# Substitutions in a minibinder against a bacterial MerR family transcriptional regulator

Target, a MerR family transcriptional regulator: MTIGELAKAAGVRISTLRFYERRGLLKPASRSRAGYRRFTEDDAARVRFLRRAQELGFSLEELGMMLALSQRRTVRAGDIAHVGKQKLSEIDERIADLRRVRRALSGLLAAQCIDPNEPCRIVAALADRPARASD

Starting minibinder: MSEETKKEKEEVIKRLEEVKNEVIEMEKKSKNPGMIKVYEFLRAMLEFIKVETRKDPDVTEEELEEVLELLDFVEKFLERQRNQ

Co-folded model of the target and the binder:
Amino acid sequence: MTIGELAKAAGVRISTLRFYERRGLLKPASRSRAGYRRFTEDDAARVRFLRRAQELGFSLEELGMMLALSQRRTVRAGDIAHVGKQKLSEIDERIADLRRVRRALSGLLAAQCIDPNEPCRIVAALADRPARASD
Amino acid sequence: MSEETKKEKEEVIKRLEEVKNEVIEMEKKSKNPGMIKVYEFLRAMLEFIKVETRKDPDVTEEELEEVLELLDFVEKFLERQRNQ
Repeated sequence: MTIGELAKAAGVRISTLRFYERRGLLKPASRSRAGYRRFTEDDAARVRFLRRAQELGFSLEELGMMLALSQRRTVRAGDIAHVGKQKLSEIDERIADLRRVRRALSGLLAAQCIDPNEPCRIVAALADRPARASD
Repeated sequence: MSEETKKEKEEVIKRLEEVKNEVIEMEKKSKNPGMIKVYEFLRAMLEFIKVETRKDPDVTEEELEEVLELLDFVEKFLERQRNQ
């Protein structure tokens, strides 16, 4: 397929594909007799992966290293799987961290301020215990 | 590549498709925009791995084990989300 057809198939702008090509993240599968770049449906899967990875906060450097780490000019399934496991672990840790923060806030919000002339238990808990309040 | 490895390759490709379908189901059910992005990434990653595995006539047993480990990781991740 042409670069324009690839852009449609992957749901990206042609400028994104040219940028990936300049960064070594995308390479034409072949050229036509007229010299035009030719791409395959496999290239569409690669571009969709690259775009979704960027949306999750993979840097272009990380993506370049992952795809260029082969140095064999081919990306292997095992390399992709390894990086995927690392990112999933990072996502799990972030989810766990957010749940810990949520539990701490829920515990503090369950405390009530009774007397305007006394320190609020919520304020006292934040000032005296940097760790989360118990539920 | 040995006949044993060819058979394992086919089983891994089949499992890649099955786990991708589980991700699609989680994506459809999710109301969280951040989690939807995670599921979209997982779907795209699994499809890319399937494409690369299918076209590689010299895929090794070690590489197939790496893919299987990822698939177990993904399934455990999905199960944790179902229990929330």

All structures and binding effects described here are predicted by computation, and none has been measured experimentally.

## Round 1: binder position 45

Valine in place of Met45 is predicted to destabilize the complex severely. In the starting design, this methionine on the binder's second helix rests against target Phe49, whereas the variant cannot be placed reliably on the target. The shorter, branched side chain may fill the space poorly in these surroundings. The starting design remains the incumbent, the best design so far.

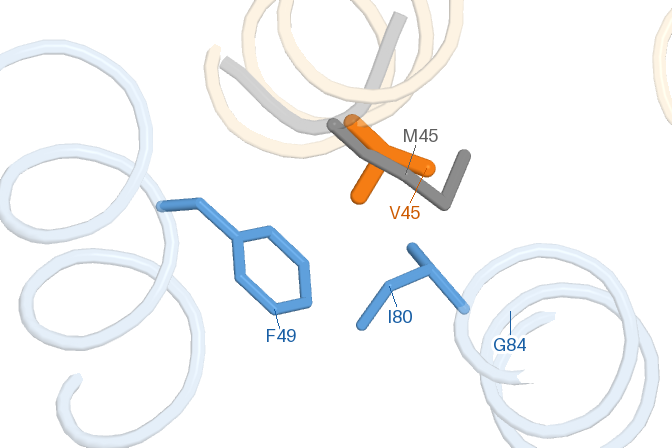
Valine in place of binder Met45 near target Phe49, Ile80 and Gly84, with the old side chain gray, the new one orange and target residues blue. In every panel, a dashed line is a polar contact in that particular model; the text counts only contacts that most of the models share.

## Round 2: binder positions 41, 77 and 80

Tyrosine in place of Phe41, methionine in place of Phe77 and isoleucine in place of Arg80 together give a large predicted loss. Binder Phe41 sits among target Phe49, Arg52, Ala53, Leu56 and Phe58. On the binder's third helix, Phe77 meets target Leu88, Asp92 and Ile95, and Arg80 forms a salt bridge with that aspartate. No dependable bound structure emerges, so a buried hydroxyl, a missing ring and a lost charge pair all remain possible causes. The incumbent stays.

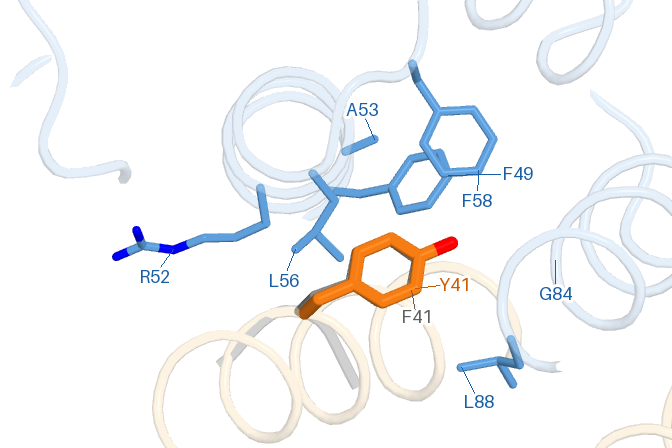
Tyrosine in place of binder Phe41, with target Phe49, Arg52, Leu56 and Phe58.

## Round 3: binder positions 48, 63 and 67

With histidine in place of Phe48, isoleucine in place of Glu63 and alanine in place of Val67, predicted affinity falls sharply. The incumbent's Phe48 lies against target Ala45, Arg46, Phe49, Leu67 and Ile80, its Glu63 pairs with target Arg76, and its Val67 touches target Ala77. The variant, whose position on the target is uncertain, plausibly gives up both nonpolar contact and charge attraction. None of the substitutions is kept.

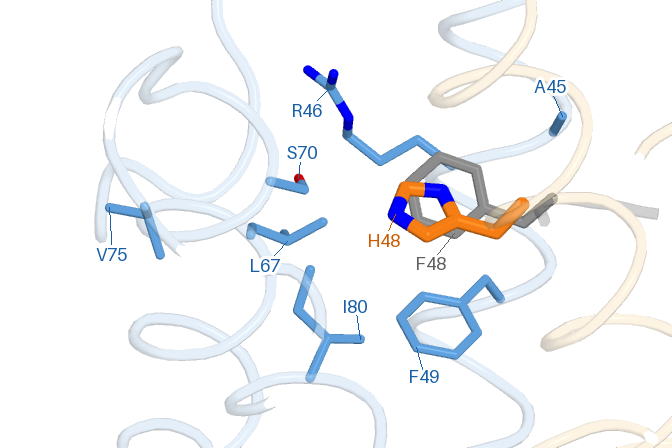
Histidine in place of binder Phe48, with target Ala45, Arg46, Phe49 and Ile80.

## Round 4: binder position 52

Isoleucine in place of Glu52 is predicted to boost binding. The glutamate, on the second helix, only grazes target Val75 and Ile80, while isoleucine settles against target Val75, Arg76 and Ala77. A hydrocarbon side chain probably suits this patch better than a carboxylate, which is costly to withdraw from water. Elsewhere, binder Lys55 gains close contact with target Asp42, and binder Glu66 loses its salt bridge to target Lys85. The variant becomes the incumbent.

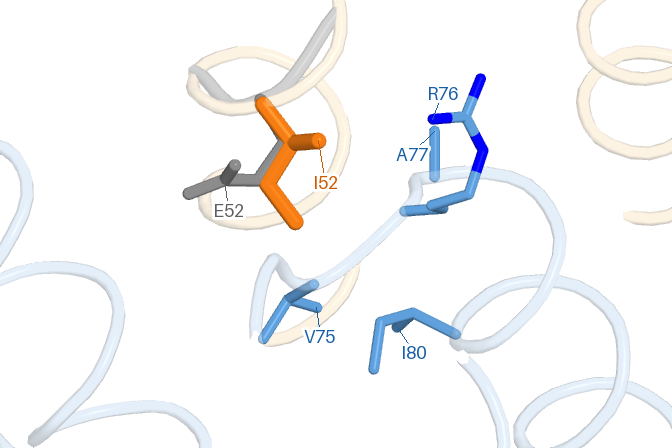
Isoleucine in place of binder Glu52, with target Val75, Arg76, Ala77 and Ile80.

## Round 5: binder position 70

Arginine in place of Leu70 is predicted to diminish binding greatly. From the third helix, the leucine covers target Ala81, Gly84 and Lys85. The variant yields no trustworthy complex and is dropped. Small target residues allow a close approach here, which likely leaves little room for a long, charged side chain, especially beside a positive lysine.

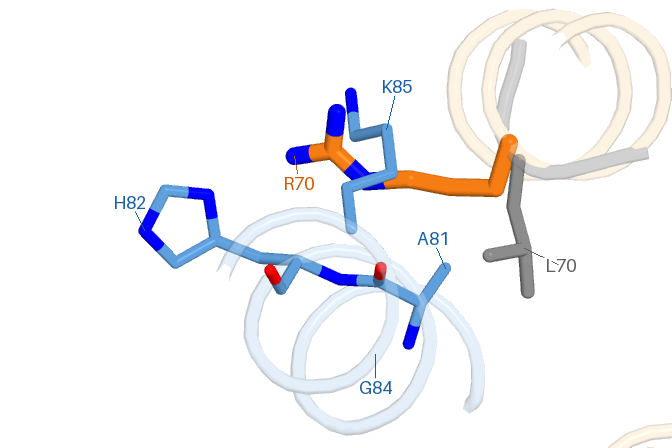
Arginine in place of binder Leu70, overlaid on the earlier design's pose, with target Ala81, Gly84 and Lys85.

## Round 6: binder position 59

Proline in place of Val59 brings a large predicted loss and is discarded. This loop valine only brushes target Arg76, so its contacts do not explain why the variant lacks a well-defined binding position. Proline restricts the backbone and may distort the loop joining the second and third helices.

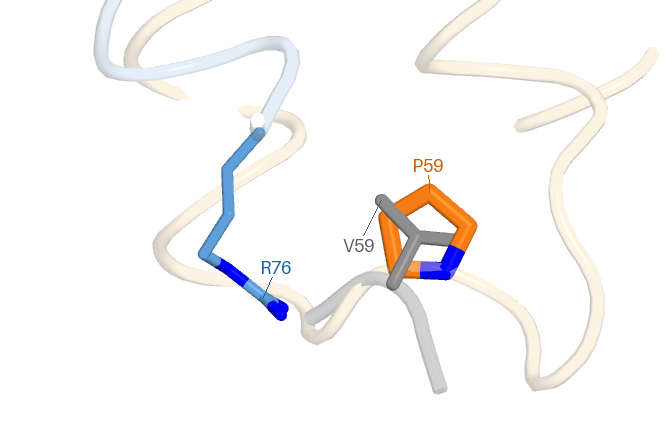
Proline in place of binder Val59, superimposed on the earlier design's pose, with target Arg76.

## Round 7: binder position 40

Arginine in place of Glu40 is predicted to stabilize the complex. The glutamate, on the second helix, leans on target Arg52 and lies near the similarly charged target Glu55. Arginine keeps the contact and removes that acidic pairing, but brings its own positive charge close to Arg52. Because one repulsion replaces another, the contacts do not clearly explain the result. Arg40 is carried forward.

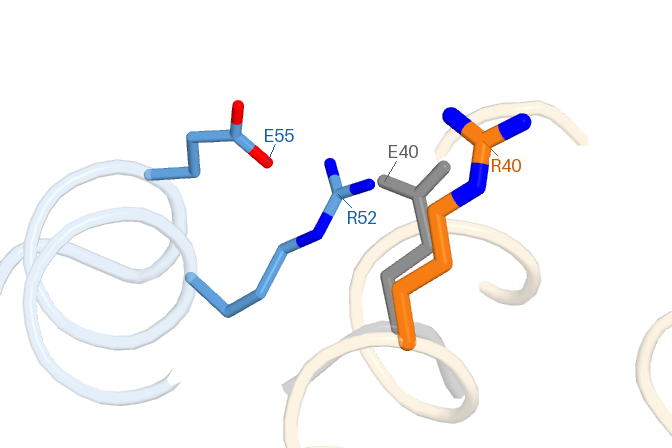
Arginine in place of binder Glu40, with target Arg52 and Glu55.

## Round 8: binder positions 44, 56 and 63

Combining isoleucine in place of Ala44, alanine in place of Asp56 and alanine in place of Glu63 makes predicted affinity fall steeply. In the incumbent, Ala44 abuts target Arg52, Asp56 forms a salt bridge with target Arg76, and Glu63 pairs with target Arg72 and Arg76. The variant has no credible bound arrangement. Removing the acids around these arginines is a plausible cause, although added bulk at position 44 cannot be excluded. The incumbent stands.

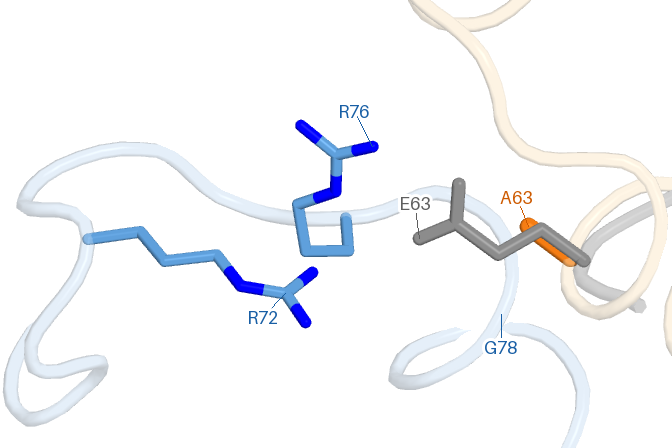
Alanine in place of binder Glu63, overlaid on the earlier design's pose, with target Arg72, Arg76 and Gly78.

## Round 9: binder positions 45, 48 and 58

Valine in place of Met45, tyrosine in place of Phe48 and serine in place of Asp58 together produce a predicted gain. Tyrosine preserves the ring's contacts with target Ala45, Arg46, Phe49 and Ile80, reaches target Val75 and adds a hydrogen bond to Arg46. Valine meets target Phe49 and Gly84, as the incumbent's methionine does. In the loop, serine loses the backbone hydrogen bond to target Arg76. Binder Phe41 also gains contact with target Gly84, and binder Val51 with target Ala45.

The new hydrogen bond is an attractive explanation, but no substitution is isolated. The valine that fares badly in round 1 is accommodated here, suggesting that its effect depends on its neighbours. All three substitutions enter the incumbent.

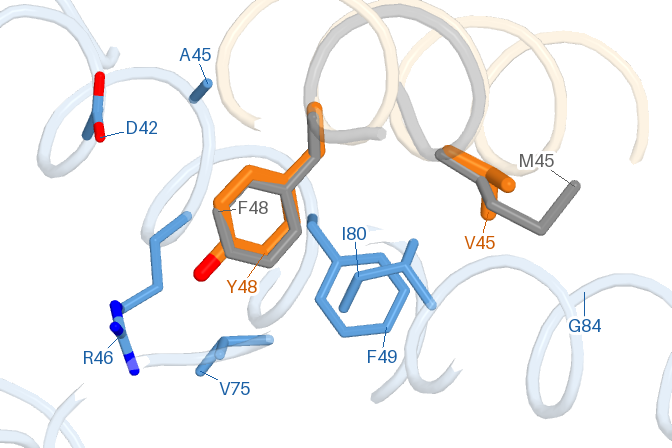
Tyrosine in place of binder Phe48 and valine in place of binder Met45, with target Arg46, Phe49, Val75, Ile80 and Gly84.

## Round 10: binder positions 48, 69 and 84

Phenylalanine in place of Tyr48, glutamine in place of Glu69 and proline in place of Gln84 are predicted to destabilize the complex strongly. The ring at position 48 keeps its neighbours but loses the hydrogen bond to target Arg46. The salt bridge from position 69 to target Lys85 becomes a hydrogen bond, and the binder's terminal residue no longer bonds to target Arg99. Binder Val45, Lys55 and Phe77 also lose some packing. Several weakened polar interactions may add up, so the tyrosine hydroxyl's share is unknown. The incumbent is retained.

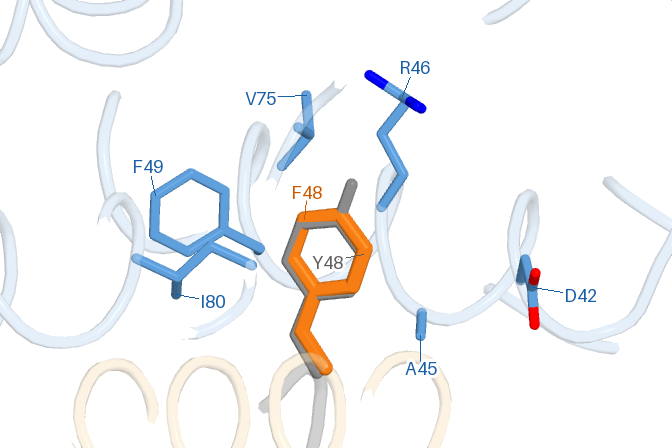
Phenylalanine in place of binder Tyr48, with target Ala45, Arg46, Phe49, Val75 and Ile80.

## Round 11: binder positions 44, 63 and 77

With asparagine in place of Ala44, glutamine in place of Glu63 and tryptophan in place of Phe77, the predicted loss is large. Glutamine lacks the charge that pairs with target Arg76. Tryptophan may be too big for the phenylalanine's site on target Leu88, Ile91 and Asp92, and asparagine adds bulk beside target Arg52. These effects cannot be separated, and the variant, which has no reliable placement, is set aside.

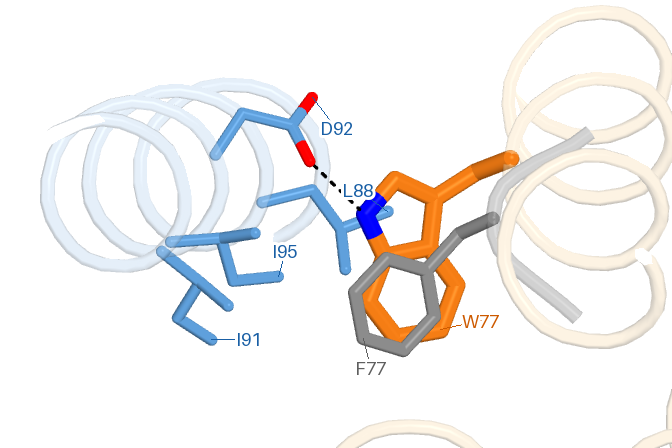
Tryptophan in place of binder Phe77, with target Leu88, Ile91, Asp92 and Ile95.

## Round 12: binder position 42

Lysine in place of Leu42 is predicted to diminish binding sharply. The leucine, on the second helix, makes a hydrophobic contact with target Leu88, and the lysine variant has no convincing bound structure. The likely cost is partial burial of a charge against a nonpolar partner. Leucine stays.

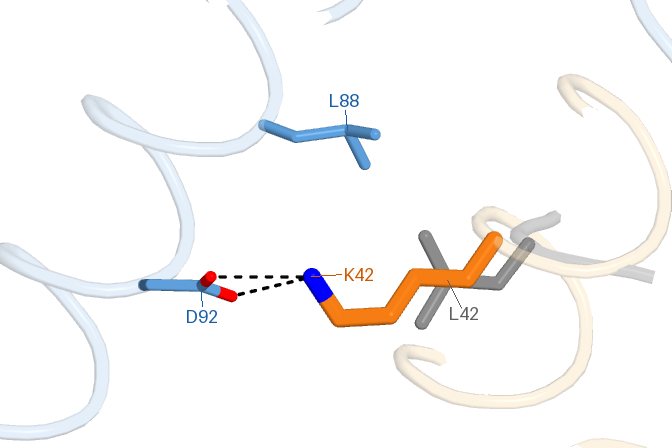
Lysine in place of binder Leu42, with target Leu88 and Asp92.

## Round 13: binder position 63

With arginine in place of Glu63, predicted affinity falls far below the incumbent's. The glutamate, early in the third helix, forms a salt bridge with target Arg76. Reversing its charge presumably turns attraction into repulsion, although the variant's geometry is too uncertain to confirm this. Glu63 is kept.

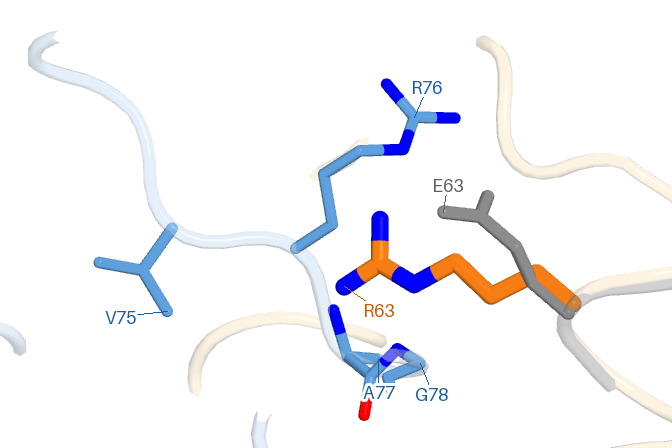
Arginine in place of binder Glu63, laid over the earlier design's pose, with target Val75, Arg76, Ala77 and Gly78.

## Round 14: binder position 42

Arginine in place of Leu42 gives a large predicted loss. The leucine's contact with target Leu88 gives way to a poorly defined complex, as it does with lysine. Together these rounds suggest that the site suits a nonpolar side chain much better than a long, positive one. The incumbent is unchanged.

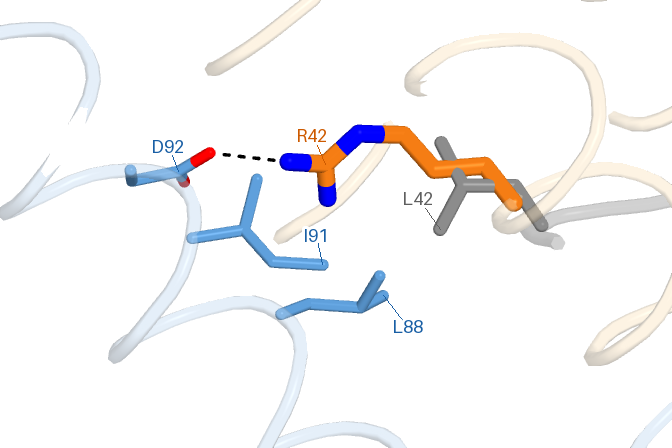
Arginine in place of binder Leu42, with target Leu88, Ile91 and Asp92.

## Round 15: binder position 44

Aspartate in place of Ala44 leaves predicted affinity essentially unchanged. Where the second-helix alanine simply touches target Arg52, aspartate adds a salt bridge to it and also contacts target Arg48. However, binder Val45, Val51 and Phe77 lose contact with target Gly84, Ala45 and Asp92, respectively. The lost packing may offset the new charge pair, and alanine is retained.

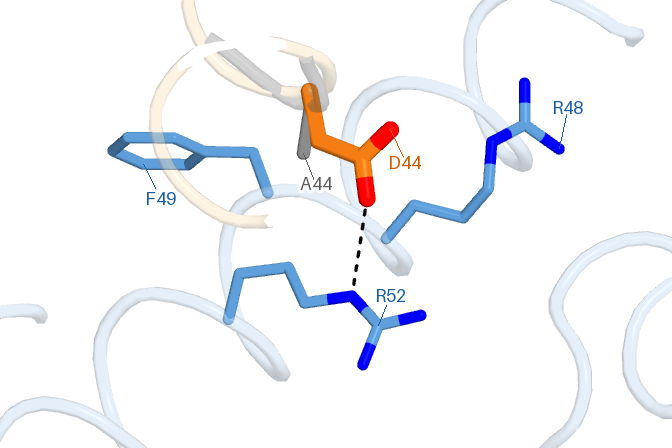
Aspartate in place of binder Ala44, with target Arg48, Phe49 and Arg52.

## Round 16: binder position 38

Glutamine in place of Val38 is predicted to destabilize the complex greatly. The valine, early in the second helix, rests on target Ile91. A longer, polar amide is probably a poor match for that hydrocarbon surface. The variant cannot be positioned with confidence and is not kept.

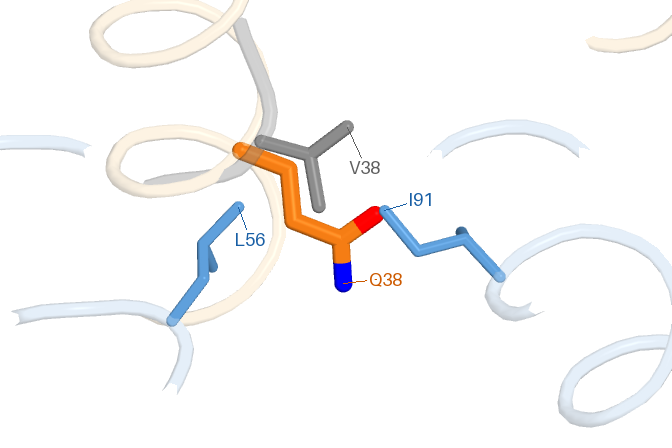
Glutamine in place of binder Val38, superimposed on the earlier design's pose, with target Leu56 and Ile91.

## Round 17: binder position 40

With glutamate in place of Arg40, predicted affinity rises. The like-charge pairing with target Arg52 becomes a salt bridge, although glutamate again lies near target Glu55. Binder Val51 loses contact with target Ala45, and binder Ile52 with target Arg76.

This reverses round 7, where the outgoing glutamate has no such bridge. The substitutions adopted in round 9 may shift the interface enough for it to form. The variant becomes the incumbent.

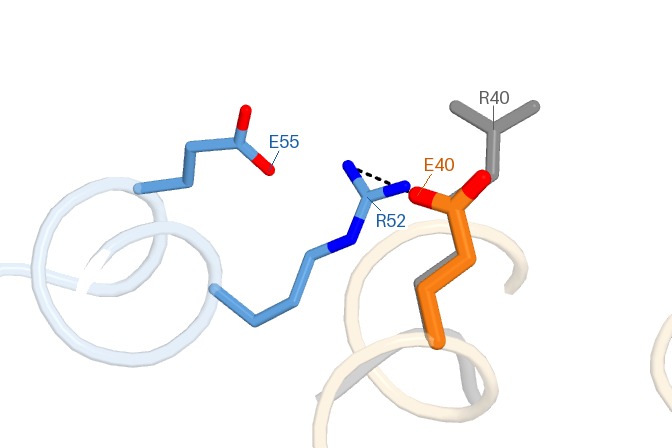
Glutamate in place of binder Arg40, with target Arg52 and Glu55.

## Round 18: binder positions 40, 58 and 63

Glutamine in place of Glu40, proline in place of Ser58 and methionine in place of Glu63 are predicted to diminish binding severely. The substitutions remove the charges that pair with target Arg52 and Arg76, and may constrain the loop where serine lightly touches Arg76. Any of these could contribute, and no reliable complex is obtained. The incumbent stays.

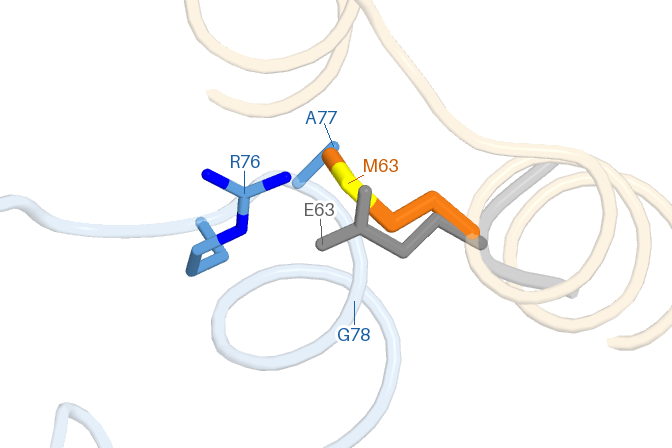
Methionine in place of binder Glu63, overlaid on the earlier design's pose, with target Arg76, Ala77 and Gly78.

## The resulting design

The best design overall is the incumbent from round 17, with a large predicted gain over the start and a confidently modelled interface. It carries valine in place of Met45, tyrosine in place of Phe48, isoleucine in place of Glu52 and serine in place of Asp58.

Its sequence: MSEETKKEKEEVIKRLEEVKNEVIEMEKKSKNPGMIKVYEFLRAVLEYIKVITRKDPSVTEEELEEVLELLDFVEKFLERQRNQ

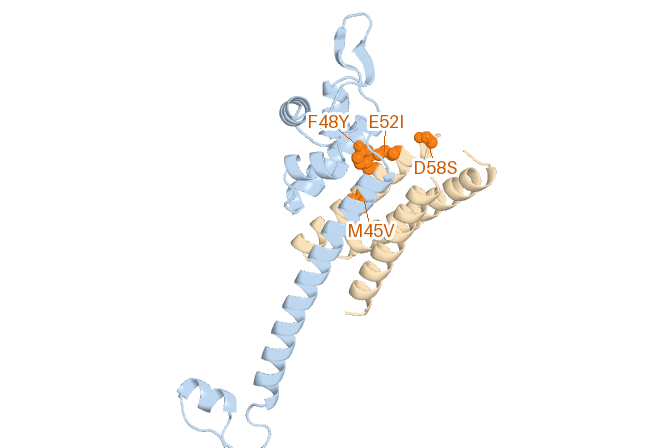
The whole final complex, with the target pale blue, the binder pale orange and side chains that differ from the start as orange spheres.

## What the predictions favor

The predictions favor a nonpolar core spread over the binder's second and third helices. Binder Phe41 lies by target Leu56 and Phe58, binder Val45 and Tyr48 meet target Phe49, and binder Phe73 and Phe77 cover target Leu88. Aliphatic side chains are preferred at binder positions 38, 42, 52 and 70, each supported by a single-substitution comparison with a polar or charged residue. Tyrosine at position 48 offers a hydrogen bond to target Arg46, although its support comes only from combined substitutions.

Around this core, the favored design matches the target's charges. Binder Asp56 and Glu63 pair with target Arg76, and every variant lacking Glu63 shows a large predicted loss, though only the charge reversal is tested alone. Binder Glu40, Lys55, Glu69 and Arg80 pair with target Arg52, Asp42, Lys85 and Asp92, respectively. Binder position 44 accepts alanine or aspartate about equally, while preferences at positions 40 and 45 appear to depend on the surrounding sequence.

On the binder, the predictions argue against positive charge at positions 42, 63 and 70, glutamine at position 38, and proline at loop position 59.